An antibody Fv against a bacterial antibiotic biosynthesis monooxygenase

The binder covers a mostly helical face of a bacterial antibiotic biosynthesis monooxygenase. This surface is rich in lysine, arginine and histidine, with a few loop residues around its edges.

Target sequence: MNNNTTSTQSKAPLRGLGVLEVAILNVKAGLSADFEIAFSEAQKIISSMEGYISHQLQKCVEVENKYILLVNWETLEAHTEGFRGSTAYQEWKKLLHHFYDPFPTVEHFTKVEG

Starting Fv: VH: DVQLQESGPSLVKPSQTLSLTCSVTGDSITKDAWSWIRKFPGNRLEYMGYVYKTGVAYYNPSLKSRISITRDTSKNQYYLDLNSVTTEDTATYYCANWDLDYWGQGTLVTVSA VL: DIVLTQSPATLSVTPGNSVSLSCRASQSVNKMLHWYQQKSHESPRLLIKAASTLMSGIPSRFSGSGSGTDFTLSINSVETEDFGMYFCQQSYGEPPTFGGGTKLEIK

Co-folded model of the target and the binder:
Amino acid sequence: MNNNTTSTQSKAPLRGLGVLEVAILNVKAGLSADFEIAFSEAQKIISSMEGYISHQLQKCVEVENKYILLVNWETLEAHTEGFRGSTAYQEWKKLLHHFYDPFPTVEHFTKVEG
Amino acid sequence: DVQLQESGPSLVKPSQTLSLTCSVTGDSITKDAWSWIRKFPGNRLEYMGYVYKTGVAYYNPSLKSRISITRDTSKNQYYLDLNSVTTEDTATYYCANWDLDYWGQGTLVTVSA
Amino acid sequence: DIVLTQSPATLSVTPGNSVSLSCRASQSVNKMLHWYQQKSHESPRLLIKAASTLMSGIPSRFSGSGSGTDFTLSINSVETEDFGMYFCQQSYGEPPTFGGGTKLEIK
């Protein structure tokens, strides 16, 4: 049975190139421990989404209560339409959005080919 | 079967704090997030904020210096405090759950000298 | 804030005829656009969730469509109980916002 390999590879769009979501998270003073607990639950939501590849939450060494969230997606649309348009995203917001001050700016990056 | 009911004064003077209570029956407020919404004369609706089950609140940035949303889990109630009101705060105030599919009946609050 | 513009402001219809109500968002809200009905002296009632999902207990004559910035609530064969205000609401951006409403009234 050889049908999957030939068909998939010959027609794959460039959408398979990864897109990196980046957000700097400023958590309200005194709430970082609670935020990390909430994120440990919330990460199960985003990691179950169609088009999700991987994520990292990293804590800033220089500034307390500051984090960077990095999420790799198969396509931009997997994040902006798939996740952001889902009921799962509403649960993500409920778990996390009250921790931030200010609300983060979310940006997307693609690999620069040289 | 969740039910919500607003209570509080119907008349508040300018510069005072508007304080409302939402009583929730049929479920525990510790299981969800709970919202306040208001409807101005002329049918304009505004989402005001919510309190999460941990007690941490989100506030609409348009209100953030004036608004406080708190709760008392022992009474299964949550509260709205809106400081320094003006006549522009006259509205019908609603409490609702996170998904905005269960609403209280609404309470009209008039701000007038 | 994401602005939702509803049109028309008032829509007059004879019972039995069909109508469509429009909601336009100032930027994409994907499918996170919800429709409410509010009759006089009542609280808002959720009719349609996520652009097109009909809520339990809502008559099948109501339907929703659209994605992105342009959304439509359709009522096939309007009944006298359908008259009242209709609001759209988005939950994609922060804060959530509502449209200005369409009044559906008897012609």

All structures and effects on binding here are computational calls, with nothing measured. Numbering is sequential along each chain. Binder residues are marked HC (heavy chain) or LC (light chain), and unmarked residues belong to the target.

At the start, HC CDR2 gathers around H98, while HC D32 forms a salt bridge with K94. LC CDR3 reaches R84, Q90, K93 and H97. Each mutant is made from, and compared with, the best design so far, called the working design.

The first mutant is HC Y52D/Y58N, and the predicted result is a large loss of binding. In the working design, both CDR2 tyrosines lie against H98, with HC Y52 also touching K94 and HC Y58 touching F103. The mutant cannot be placed reliably on the target. Short polar side chains probably cannot replace these broad rings, though the two effects are not separated.

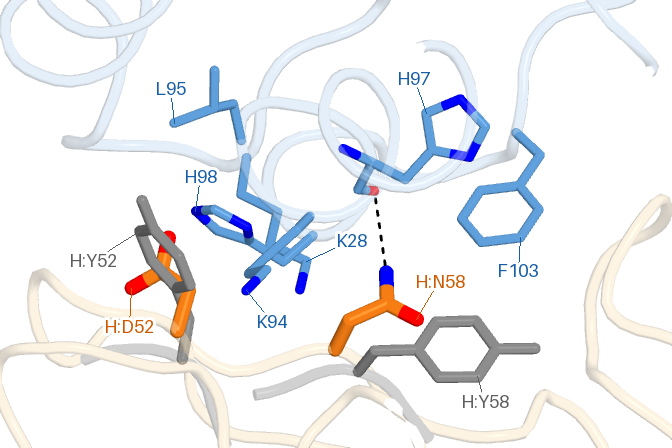
HC Y52D/Y58N near target K94, H98 and F103, with old side chains gray, new ones orange and target residues blue. In every panel, a dashed line is a polar contact in that particular model; the description keeps to bonds found in a majority of the models.

For HC V56A/LC M32L, the computation gives much weaker binding. HC V56 in CDR2 rests on H98, and LC M32 in CDR1 lies over G85 and Q90. Alanine offers less surface than valine, and leucine is branched where methionine is slender. With no dependable model of the complex, either could be responsible.

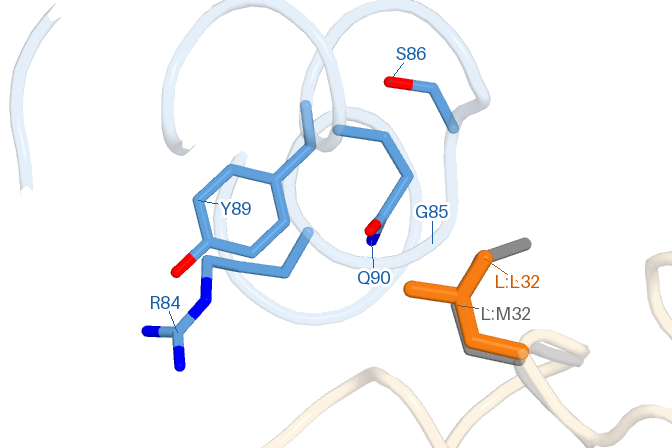
LC M32L near target G85, S86 and Q90.

If LC S91A/G93L is tested, it should come out behind the working design. In CDR3, LC S91 hydrogen bonds through its backbone to Q90 and K93, while LC G93 only grazes K93. Alanine keeps those backbone groups, but losing a hydroxyl or a flexible glycine could reshape the loop. The mutant's position is too uncertain to tell.

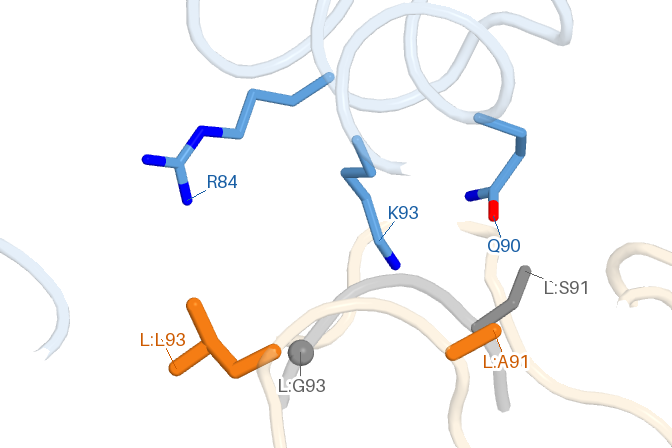
LC S91A/G93L near target R84, Q90 and K93.

HC Y52H/LC E94L gives a steep predicted drop in binding, and no clear docking. Histidine offers K94 and H98 a smaller ring than tyrosine does. LC E94 in CDR3 makes a salt bridge with K93 and a hydrogen bond with H97, and a leucine side chain can make neither.

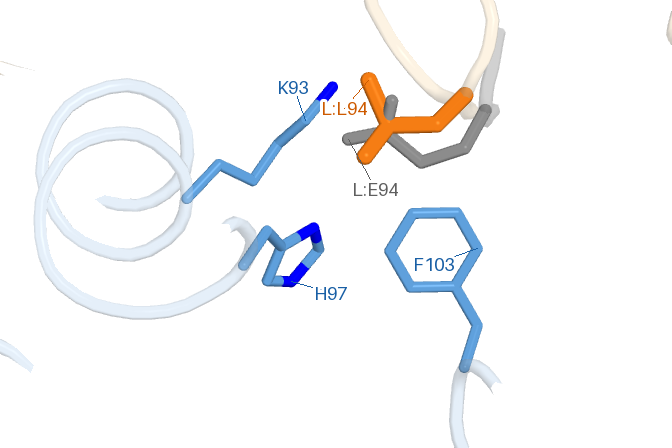
LC E94L, laid onto the earlier design's pose, near target K93, H97 and F103.

Binding is computed to be tighter for HC W98F/LC Y92E. In HC CDR3, the tryptophan touches K93 and K94, whereas phenylalanine keeps only K94. In LC CDR3, the tyrosine leans on R84, and glutamate instead makes a salt bridge and a backbone hydrogen bond with it. That charge pairing may help, but neither mutation is tested alone. Both enter the working design.

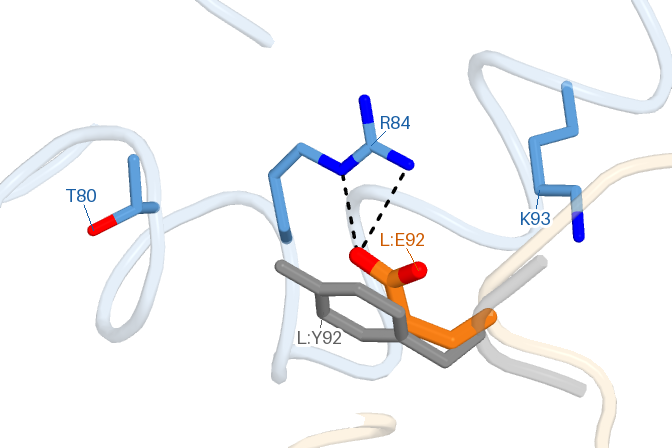
LC Y92E near target T80, R84 and K93.

HC Y52N should fall far behind the working design. The ring that covers K94 and H98 becomes a small amide, and the model no longer settles on one arrangement. This single mutation shows that the position matters, probably because tyrosine supplies a wide, flat surface.

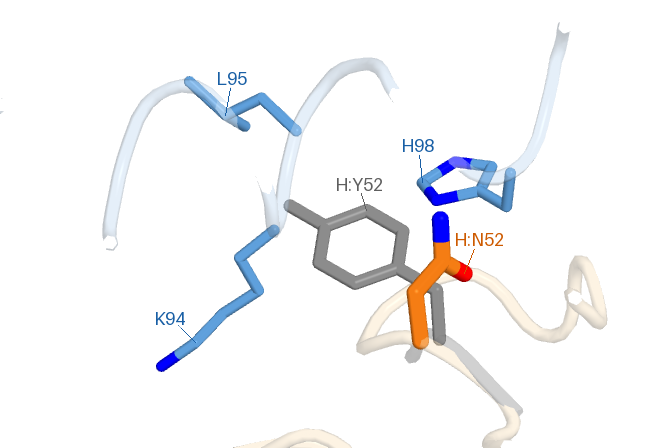
HC Y52N, laid onto the earlier design's pose, near target K94, L95 and H98.

With LC N30A, the predicted result is a gain in binding. The CDR1 asparagine hydrogen bonds to the T80 backbone and touches G85, while alanine just brushes T80, E81 and G85. Elsewhere, HC F98 picks up K93 and LC M32 picks up S86, although HC D99 comes near the like-charged E91. The smaller residue may let the Fv seat better, and it is carried forward.

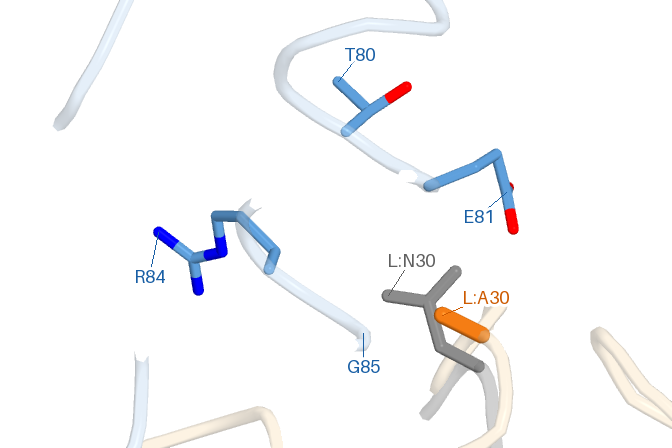
LC N30A near target T80, E81, R84 and G85.

Computed binding is much weaker for HC Y58M/F98Y. The methionine keeps H98 and adds H97, but the new tyrosine holds only K94, giving up K93. HC Y50 also loses its hydrogen bond to the K93 backbone, while HC Y52 gains L95. These shifts suggest a disturbed fit, without showing which mutation causes it.

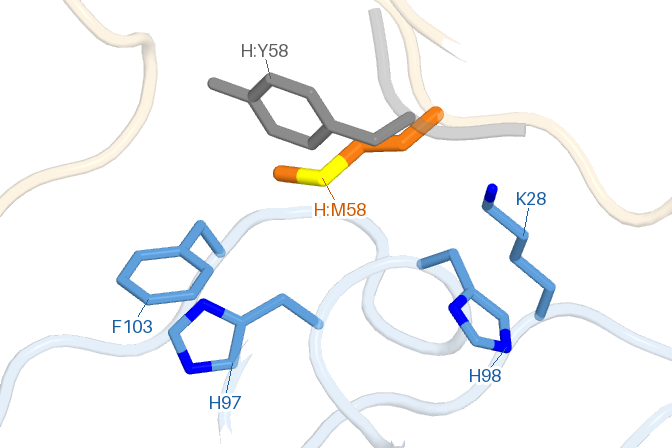
HC Y58M near target H97, H98 and F103.

HC V56A on its own should finish well behind the working design. Valine now touches both L31 and H98, and the alanine mutant has no trustworthy placement. Removing two methyl groups probably leaves this small nonpolar patch unfilled. That loss could also account for the earlier result with HC V56A/LC M32L.

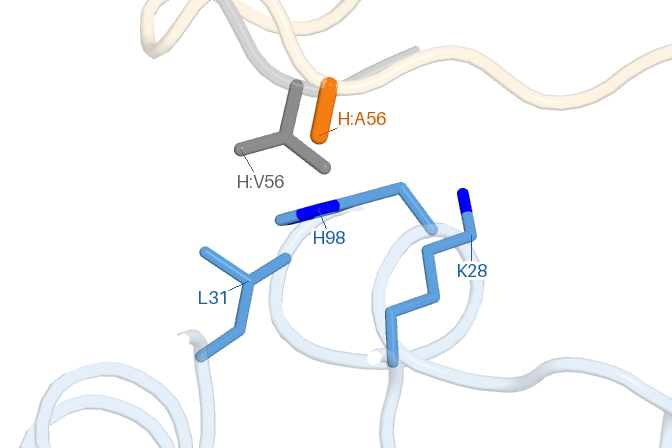
HC V56A near target K28, L31 and H98.

For LC P96D, the prediction is improved binding. The CDR3 proline has no lasting target contact, whereas aspartate forms a salt bridge with K93, giving that lysine a second acidic partner alongside LC E94. HC Y50 gains a hydrogen bond to the K94 backbone and HC P61 reaches F103, though LC E94 loses some packing. The added charge pair is the likely benefit, and the mutation stays.

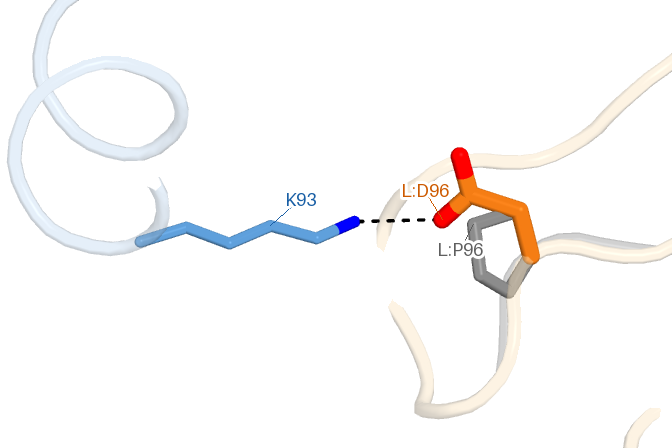
LC P96D beside target K93.

HC Y52R/Y58F is computed to bind far more weakly, with no well-defined complex. Arginine replaces the ring on K94 and H98 and would bring positive charge close to a lysine. Phenylalanine preserves the ring that meets H98 and F103, losing only a hydroxyl. The arginine is the likelier culprit, but that is an inference.

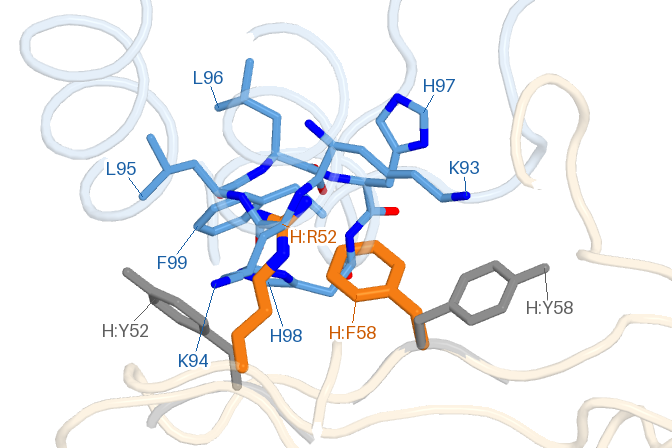
HC Y52R/Y58F, laid onto the earlier design's pose, near target K94, H97, H98 and F103.

LC A30M/E94Y should trail the working design by a wide margin. Methionine adds bulk where alanine sits against E81, and tyrosine removes the carboxylate that engages K93 and H97. Crowding and lost charge are both plausible causes, since no reliable structure emerges.

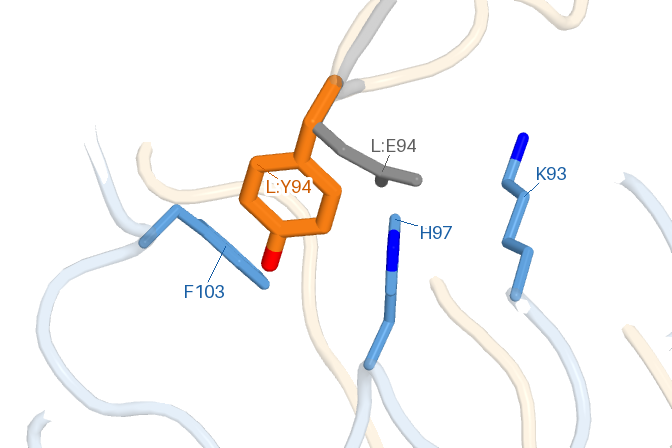
LC E94Y, laid onto the earlier design's pose, near target K93, H97 and F103.

HC W34Y/LC E92Y brings a predicted gain. Neither residue at HC 34, in CDR1, makes steady target contact. The restored LC Y92 gives up the salt bridge with R84, but keeps the packing and backbone hydrogen bond there and adds a hydrogen bond to the T80 backbone. Contact with F103 passes from HC Y58 and HC P61 to LC E94. The credit cannot be divided, but the salt bridge appears dispensable. Both mutations join the working design.

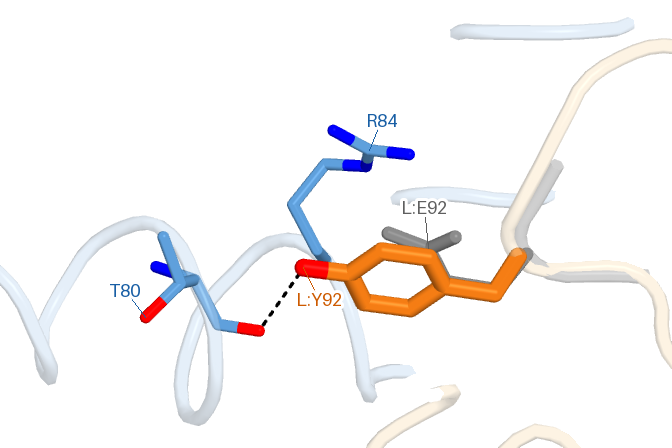
LC E92Y near target T80 and R84.

The computation gives much weaker binding for HC Y50R. This CDR2 tyrosine rests on H98 and hydrogen bonds to its side chain and to the backbones of K93 and H98. Arginine loses all of this and puts positive charge near K93. HC A33, HC Y52 and HC Y58 also lose contacts, suggesting that repulsion and the missing ring loosen the whole neighborhood.

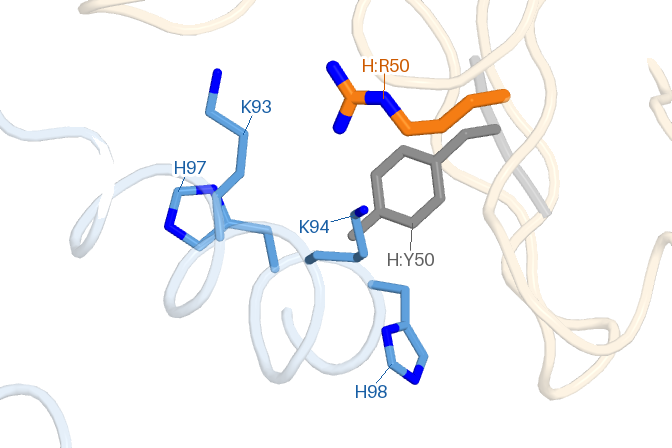
HC Y50R near target K93, K94, H97 and H98.

HC Y58R/LC S91T should land far behind the working design. Arginine extends the tyrosine's contact with H98 to H97 and F103, and threonine keeps serine's hydrogen bonds to Q90 and K93. The mutated residues' own contacts do not explain the loss. HC Y50, however, loses its hydrogen bonds to K93 and H98, so the damage may be indirect.

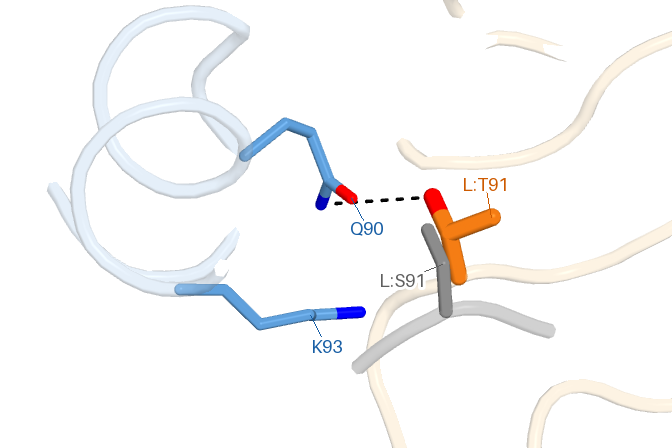
LC S91T near target Q90 and K93.

For HC D32N/Y52T, the predicted result is a large loss, and the Fv finds no convincing placement. Asparagine removes the CDR1 charge that pairs with K94, and threonine cannot span K94, L95 and H98 as tyrosine does. Given the HC Y52N result, losing the ring could be enough.

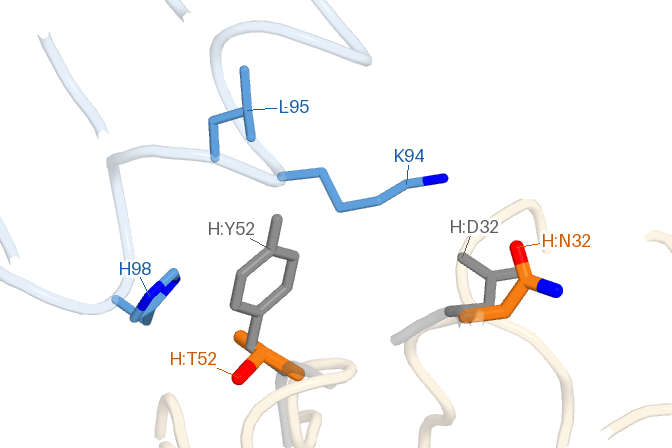
HC Y52T/D32N near target K94, L95 and H98.

The best design overall carries HC W34Y/W98F and LC N30A/P96D, with LC 92 back at its original tyrosine. Its interface is modelled with confidence, and its predicted binding is far better than that of the starting Fv.

Final Fv: VH: DVQLQESGPSLVKPSQTLSLTCSVTGDSITKDAYSWIRKFPGNRLEYMGYVYKTGVAYYNPSLKSRISITRDTSKNQYYLDLNSVTTEDTATYYCANFDLDYWGQGTLVTVSA VL: DIVLTQSPATLSVTPGNSVSLSCRASQSVAKMLHWYQQKSHESPRLLIKAASTLMSGIPSRFSGSGSGTDFTLSINSVETEDFGMYFCQQSYGEPDTFGGGTKLEIK

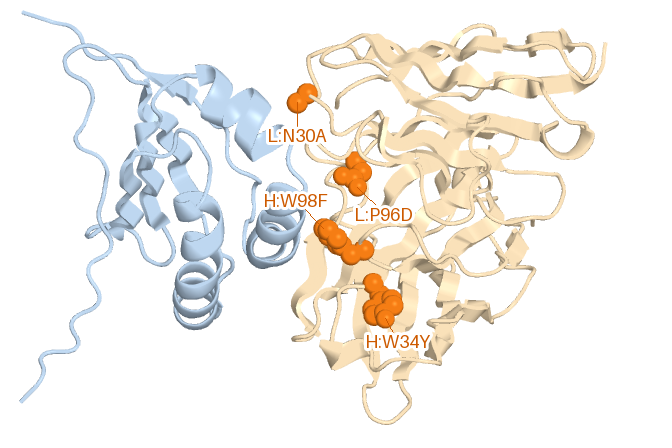
The final complex, with the target pale blue, the binder pale orange and side chains that differ from the start as orange spheres.

The predictions favor a binder that surrounds H98 with aromatic and nonpolar side chains. Single mutations support tyrosine at HC 50 and HC 52 and valine at HC 56. Tyrosine at HC 58 also looks worth keeping, although it is only changed in pairs.

The lysines appear to want acidic partners: LC D96 and LC E94 for K93, and HC D32 for K94, with HC F98 lying against both lysines. Of these, only LC D96 is tested alone. On the light chain side, the models favor a small alanine at LC 30 and retain LC S91 at Q90 and LC Y92 at T80 and R84.

The changes to avoid are shrinking the side chains around H98, placing positive charge near K93 or K94, and disturbing the hydrogen bonds of HC Y50.